Q: The target is the carboxypeptidase regulatory-like domain-containing protein from Burkholderiales, and the binder is a 93-residue minibinder.
Target sequence: MKTRLVHGIQAAALGAALAAIVPAQAASLPQVRHSGAIEYLSGGIGHDEAAAIEAASAHWPVTMEFAVRDGKRADFAADVRVEVRDAKGRVALDTRSSGPFLLARLQPGSYSVRATLSDHTLQQALHVSSGKPSRVVFVWPAGTDERSG
Starting binder sequence: MEEELYERIEAKAKEILKEKFGIEDGVEVLAPESDPIPSEELRKVAFPDVPGRGKTYMLLAIVNDPDEPEPKFYRVHVFLQEDGELDVRVRRL

Predicted complex (target, then binder):
């Protein structure tokens, strides 16, 4: 019921500037996508997008991060093939990253994650617990992405 | 990232890894490809108790222990205030 209910007004609009401000502040998160029943998103190429993903990661069960060594730097990697298999070997998620981060709503359980940049695959175990965000990090040797296209 | 700032961040991150996590050797602190993440959202997540304006950085620390089969990863969050004061926080990934 609006405060203009009877008082009739854009009471919501009184906060119109306020309400408009709130939605704009949340606009940087990449679009959520689906692989079967699994929700995921990926991105982080731009500064605002990377910040939004990091903030959101506290509320997602799984965060994956992808980087390539470059001297004393960690360059962000993208276009990483991500294959997640559950404890029975079934594919839970098979997608490509759109930037250095991928968030996924995997169910609690044990998983194996294979991440491939160009033709170089890294693998890590991932355990997902109810209510506790999990994070896995993949770091490739320098030069791995030079021929990725 | 400027080399002097990186060295300050590296030194502080290594100090925290020693004091909080007991890690004295095998630490690499990798600077990001691009300089600061100027985001109020990241500051609110990593430094909710620090008011004011500044620059926020997000670095990756890698810890290799020869007695362990795989490296450990740590997130290094940095808030550099306009007056030059540096706040560094480290979390295991």
């Amino acid at each position: 019921m609006k405060t203009r209910l009877v008082h009739g007004i854009q009471a919501a609009a009184l906060g119109a500037a306020l309400a408009a401000i709130v939605p704009a502040q949340a606009a940087s998160l990449p679009q959520v996508r689906h692989s079967g029943a699994i929700e995921y998103l990926s991105g982080g190429i731009g500064h605002d997008e990377a910040a939004a993903i990091e903030a959101a990661s506290a509320h997602w069960p799984v965060t994956m991060e992808f980087a390539v060594r470059d001297g004393k730097r960690a360059d962000f990697a993208a276009d990483v093939r991500v294959e997640v298999r559950d404890a029975k070997g079934r594919v839970a998620l098979d997608t490509r990253s759109s930037g250095p981060f991928l968030l996924a709503r995997l169910q609690p359980g044990s998983y194996s994650v294979r991440a491939t940049l160009s033709d170089h695959t890294l693998q890590q175990a991932l355990h997902v617990s109810s209510g506790k965000p999990s994070r896995v990090v993949f770091v490739w040797p320098a030069g791995t992405d030079e021929r990725s296209g | 990232m400027e080399e002097e700032l990186y060295e300050r961040i590296e030194a502080k991150a290594k100090e925290i890894l020693k004091e909080k996590f007991g890690i004295e050797d095998g630490v690499e602190v990798l600077a990001p490809e691009s300089d600061p993440i100027p985001s109020e959202e990241l500051r609110k997540v990593a430094f909710p108790d620090v008011p004011g304006r500044g620059k926020t950085y997000m670095l990756l620390a890698i810890v290799n222990d020869p007695d362990e089969p795989e490296p450990k990863f740590y997130r290094v969050h940095v808030f550099l205030q306009e007056d030059g004061e540096l706040d560094v926080r480290v979390r295991r990934l």
Structures and stability effects alike are computed from models of the interface, not measured. What does the variant E28→W + I37→D do, with position 28 in strand 1 and 37 in a loop?

A: It is predicted to destabilize the complex strongly, so the starting design remains the running best. There, the binder's E28 forms a salt bridge with the target's R69, and I37 rests against the target's H47. With both mutations, the model finds no dependable placement for the binder. Tryptophan carries no charge to pair with R69, which may contribute, but the two mutations can't be separated.

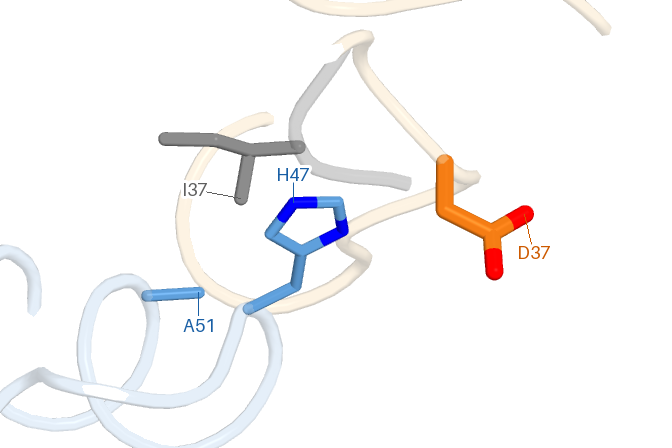
Close-up of I37→D laid onto the earlier design's pose, near target residues H47 and A51, with the old side chain gray, the new one orange and the target blue. The close-ups each come from a single predicted structure, whose polar contacts are dashed; only those that persist from model to model count as bonds in the text.

Q: What about L93→T, at the binder's C-terminal end?

A: This variant is predicted to destabilize the complex, though not as drastically, and it is not kept. L93 packs against the target's R135 and V137, while T93 keeps only R135. Threonine is smaller and more polar, which probably costs the contact with the valine.

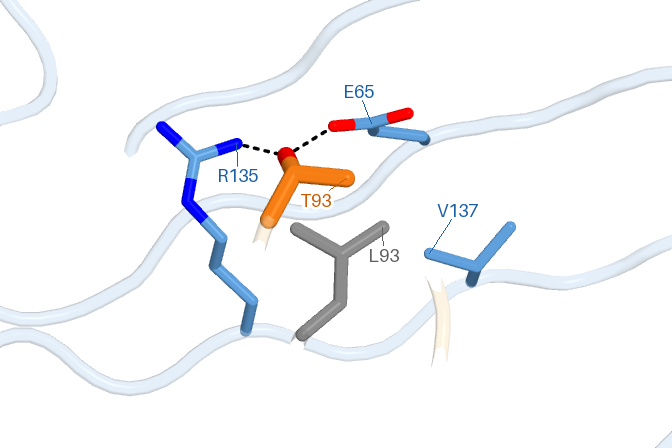
Close-up of L93→T with target residues E65, R135 and V137.

Q: Now E28→W + F73→M, pairing strand 1 with strand 3?

A: A large destabilization of the complex is predicted, and the running best stands. F73 packs on the target's V137 and V139, and E28 holds its salt bridge with R69. The variant has no reliable pose in which to look for either contact. Loss of the charge at 28 is again a plausible factor, but the pair hides each mutation's share.

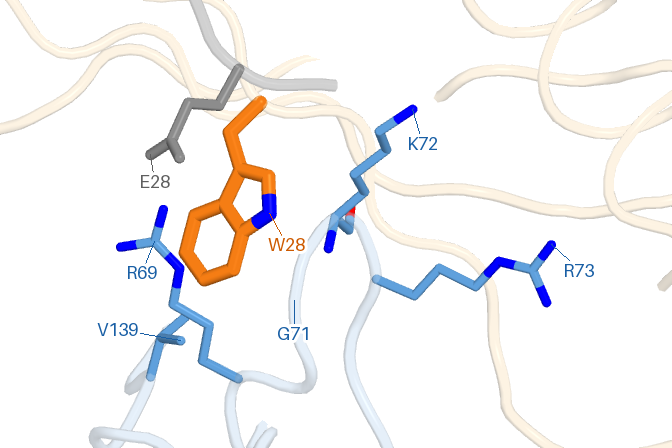
Close-up of E28→W with target residues R69, G71, K72, R73 and V139.

Q: And L30→P + F73→K, a loop position and the same strand 3 position?

A: The complex is again predicted to be strongly destabilized, so neither mutation is carried forward. In the running best, L30 lies against the target's K72 and A74, and F73 against its two valines. The variant's binding position can't be modelled with confidence. A charged lysine is a poor match for valines, which may be part of the reason.

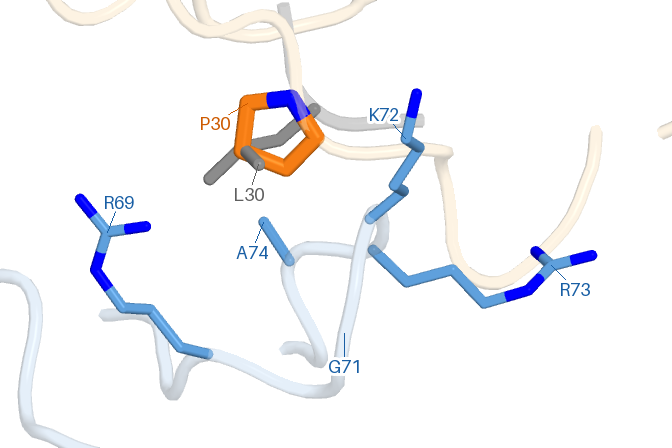
Close-up of L30→P laid onto the earlier design's pose, with target residues R69, G71, K72, R73 and A74.

Q: How does L30→W + R75→Y fare, with 75 in strand 3?

A: It is predicted to destabilize the complex by a wide margin, and the running best is unchanged. R75 makes a salt bridge with the target's E65, despite sitting near the positively charged R135. The new pair yields no trustworthy pose. Tyrosine can't replace the arginine's charge, but L30→W may also do harm.

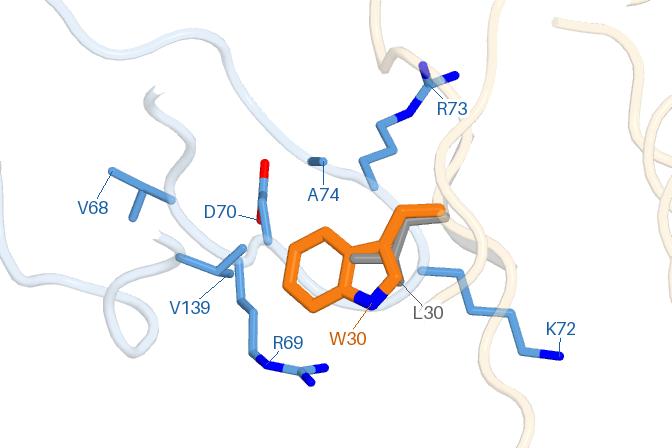
Close-up of L30→W laid onto the earlier design's pose, with target residues V68, R69, D70, K72, R73, A74 and V139.

Q: L30→I + F73→M swaps one hydrophobic side chain for another at both positions. What happens?

A: Strong destabilization of the complex is predicted, and the variant is dropped. The contacts at stake are L30 with K72 and A74, and F73 with V137 and V139. Once more the model can't settle on a binding pose. Nothing in the contacts explains so large an effect from two such mild changes.

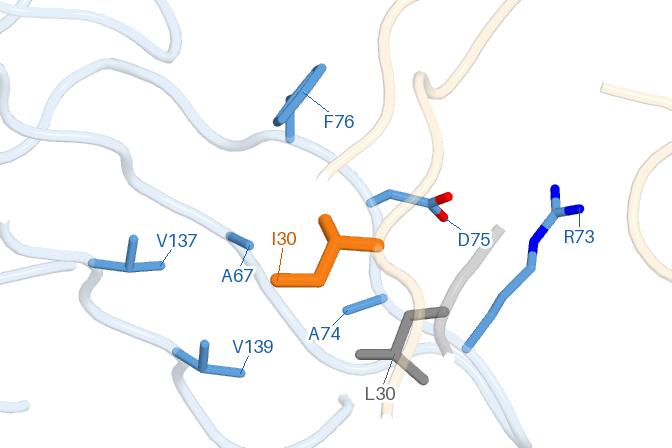
Close-up of L30→I with target residues A67, R73, A74, D75, F76, V137 and V139.

Q: What does R75→Y do on its own?

A: Alone, it is still predicted to destabilize the complex strongly, so R75 stays. No confident pose remains in which to find the salt bridge with the target's E65. Here the effect belongs to a single mutation, and the likeliest reason is the lost positive charge.

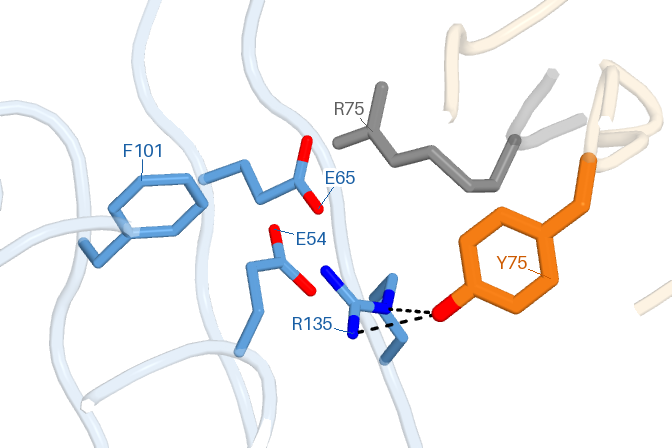
Close-up of R75→Y with target residues E54, E65, F101 and R135.

Q: Next, P36→V + F73→M, where 36 is in the loop before helix 2?

A: The complex is predicted to be destabilized, and the running best holds. This time the pose is confident but shifted. P36 only grazes the target's H47, whereas V36 packs on F76, and the backbone of D35 gains an H-bond to H47. M73 keeps V137 but loses V139, a loss that may outweigh the gains.

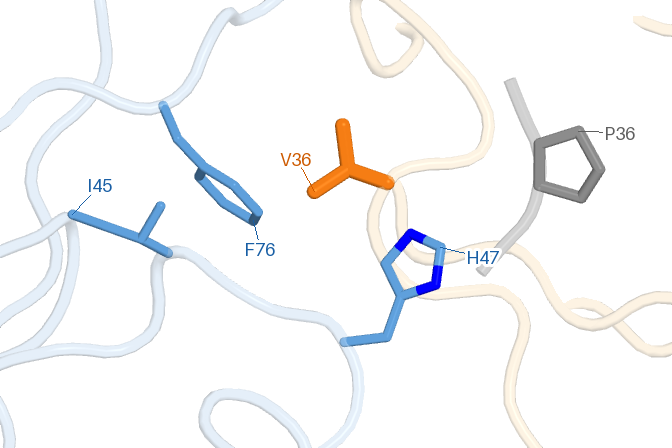
Close-up of P36→V, the old binder laid onto the new pose, with target residues I45, H47 and F76.

Q: And H77→Y, in strand 3?

A: This mutation is predicted to stabilize the complex and becomes part of the running best. H77 has only a marginal contact with the target's E54. Y77 packs on E54 and forms an H-bond with it, probably because tyrosine offers both a larger surface and a hydroxyl group.

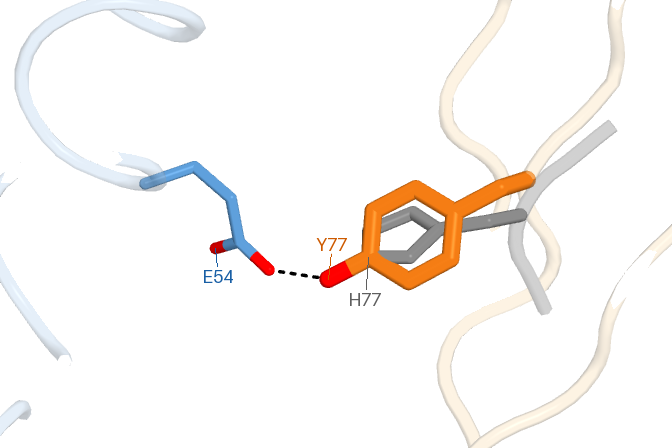
Close-up of H77→Y with target residue E54.

Q: On that new running best, what does L30→V + L60→F do, with 60 in strand 2?

A: It is predicted to destabilize the complex, so both leucines remain. V30 keeps the target's R73 and A74 but loses K72, perhaps because valine is smaller. F60 gains packing on A67 and V139, where L60 had only light contacts. The binder's E33 also ends up near the target's D70, a like charge. Which change matters most is unresolved.

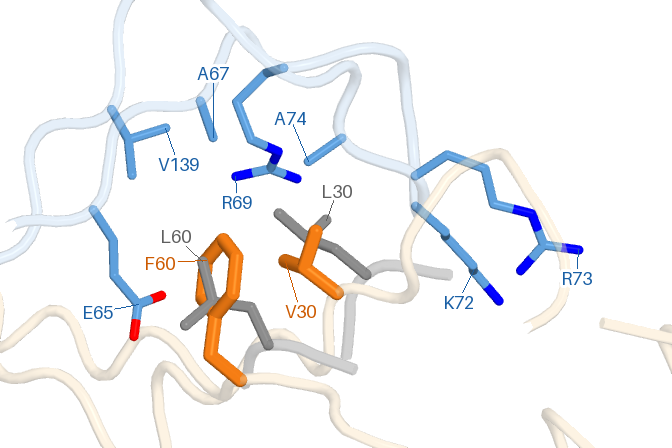
Close-up of L30→V + L60→F with target residues E65, A67, R69, K72, R73, A74 and V139.

Q: R75→K + L93→M keeps the charge at 75. What is the result?

A: The variant is predicted to destabilize the complex, and it is discarded. K75 retains salt bridges with the target's E54 and E65, and M93 packs on E65 and V137 as well as R135. Elsewhere, the binder's R91 loses its salt bridge with E54, which may count against the pair. The local contacts alone would not suggest a loss.

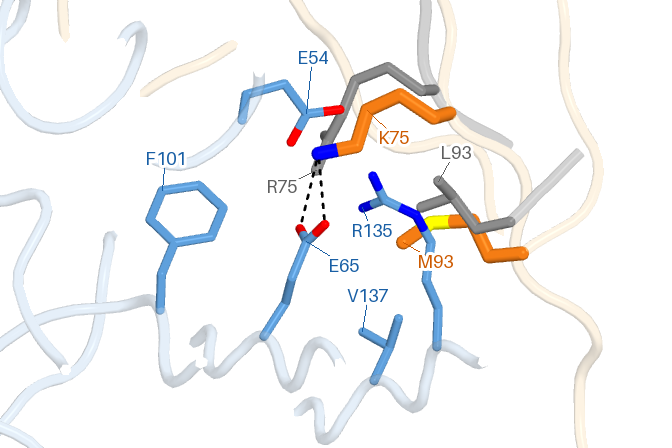
Close-up of R75→K + L93→M with target residues E54, E65, F101, R135 and V137.

Q: What about D35→I, in the loop?

A: Destabilization of the complex is predicted, and D35 is retained. D35 touches the target's H47 only lightly, and I35 has no steady contact at all. L93 gains V137, but V45 loses A55 and R91 loses its salt bridge with E54. Those distant losses may explain the result better than position 35 itself.

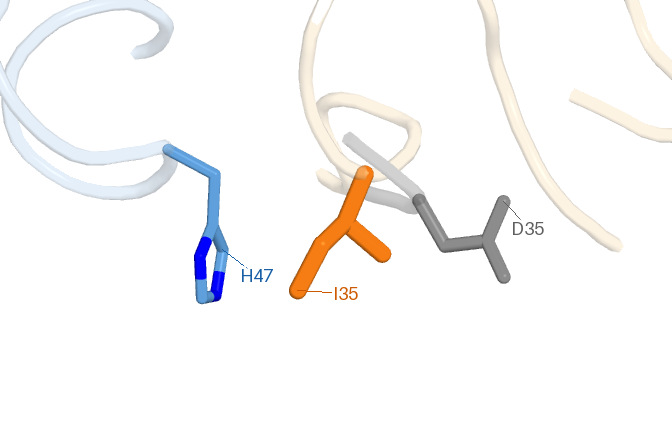
Close-up of D35→I with target residue H47.

Q: And E33→I, also in the loop?

A: The complex is predicted to be about as stable as before, so the running best is kept. E33 packs on the target's D75 despite the like charge, and its backbone H-bonds to R73. I33 barely meets A74 and D75. Removing the charge clash may offset the lost contacts.

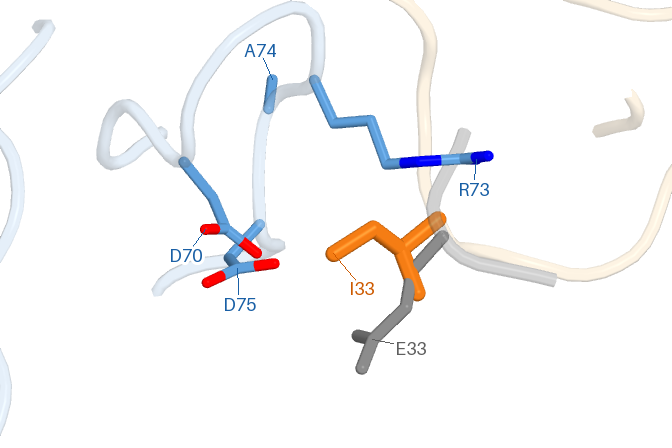
Close-up of E33→I with target residues D70, R73, A74 and D75.

Q: What if E33→R is combined with R43→K in helix 2?

A: The pair is predicted to stabilize the complex greatly, and both mutations join the running best. R33 forms salt bridges with the target's D70 and D75, where E33 faced D75 with the same charge. That reversal is the likeliest reason, since position 43 has no steady target contact before or after. Still, R43→K was not tested alone.

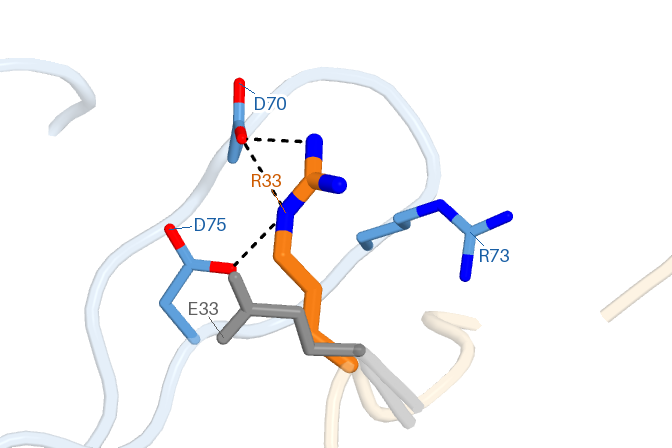
Close-up of E33→R with target residues D70, R73 and D75.

Q: Finally, A31→P + I62→V, a loop position and a strand 2 position?

A: It is predicted to stabilize the complex further, and both mutations are kept. The pose shifts: P31 gives up backbone H-bonds with the target's K72 and A74 and packs on D70, while V62 only brushes V139. R33 now forms a salt bridge with E65 and an H-bond to the backbone of F66. Those new polar contacts may drive the gain, but the pair leaves credit unassigned.

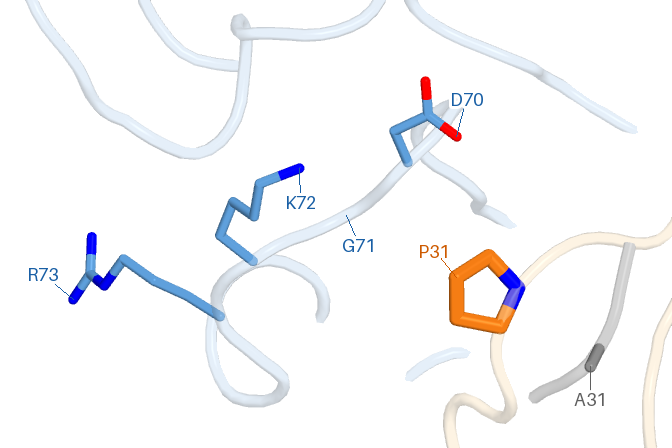
Close-up of A31→P with target residues D70, G71, K72 and R73.

Q: Which design is best overall, and what does this target want from a binder?

A: The best is this last variant, carrying H77→Y, E33→R + R43→K and A31→P + I62→V. It is predicted to be far more stable in complex than the start.
Final binder sequence: MEEELYERIEAKAKEILKEKFGIEDGVEVLPPRSDPIPSEELKKVAFPDVPGRGKTYMLLAVVNDPDEPEPKFYRVYVFLQEDGELDVRVRRL

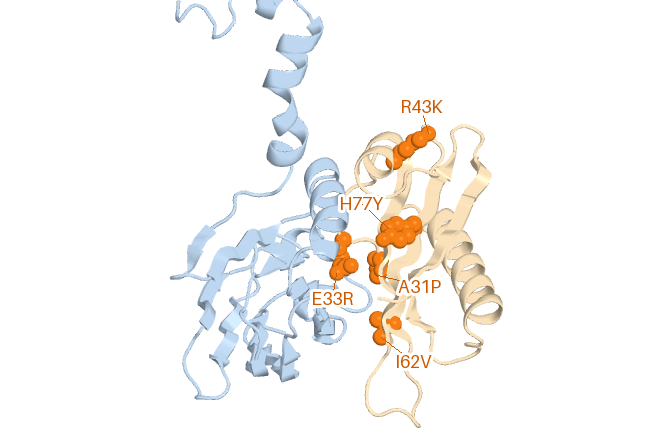
The whole final complex, target pale blue and binder pale orange, with the side chains that differ from the start as orange spheres.

A: The predictions favor positive charge facing the target's acidic residues. At 75, arginine pairs with E54 and E65, and tyrosine is strongly disfavored; lysine keeps the pairing, but was tried only alongside L93→M. At 33, arginine is favored over glutamate, with isoleucine about equal to glutamate. At 77, tyrosine suits E54 better than histidine.

Hydrophobic side chains suit 73, beside V137, and 93, beside R135. Leucine is favored over threonine at 93, while the losses with other residues at 73 all came in pairs. Leucine at 30 and glutamate at 28, opposite R69, also look worth keeping, with the same doubt. D35 is best left alone, though its own contacts don't show why. What to avoid is losing the charge at 75, or placing an acid at 33 near D70 and D75.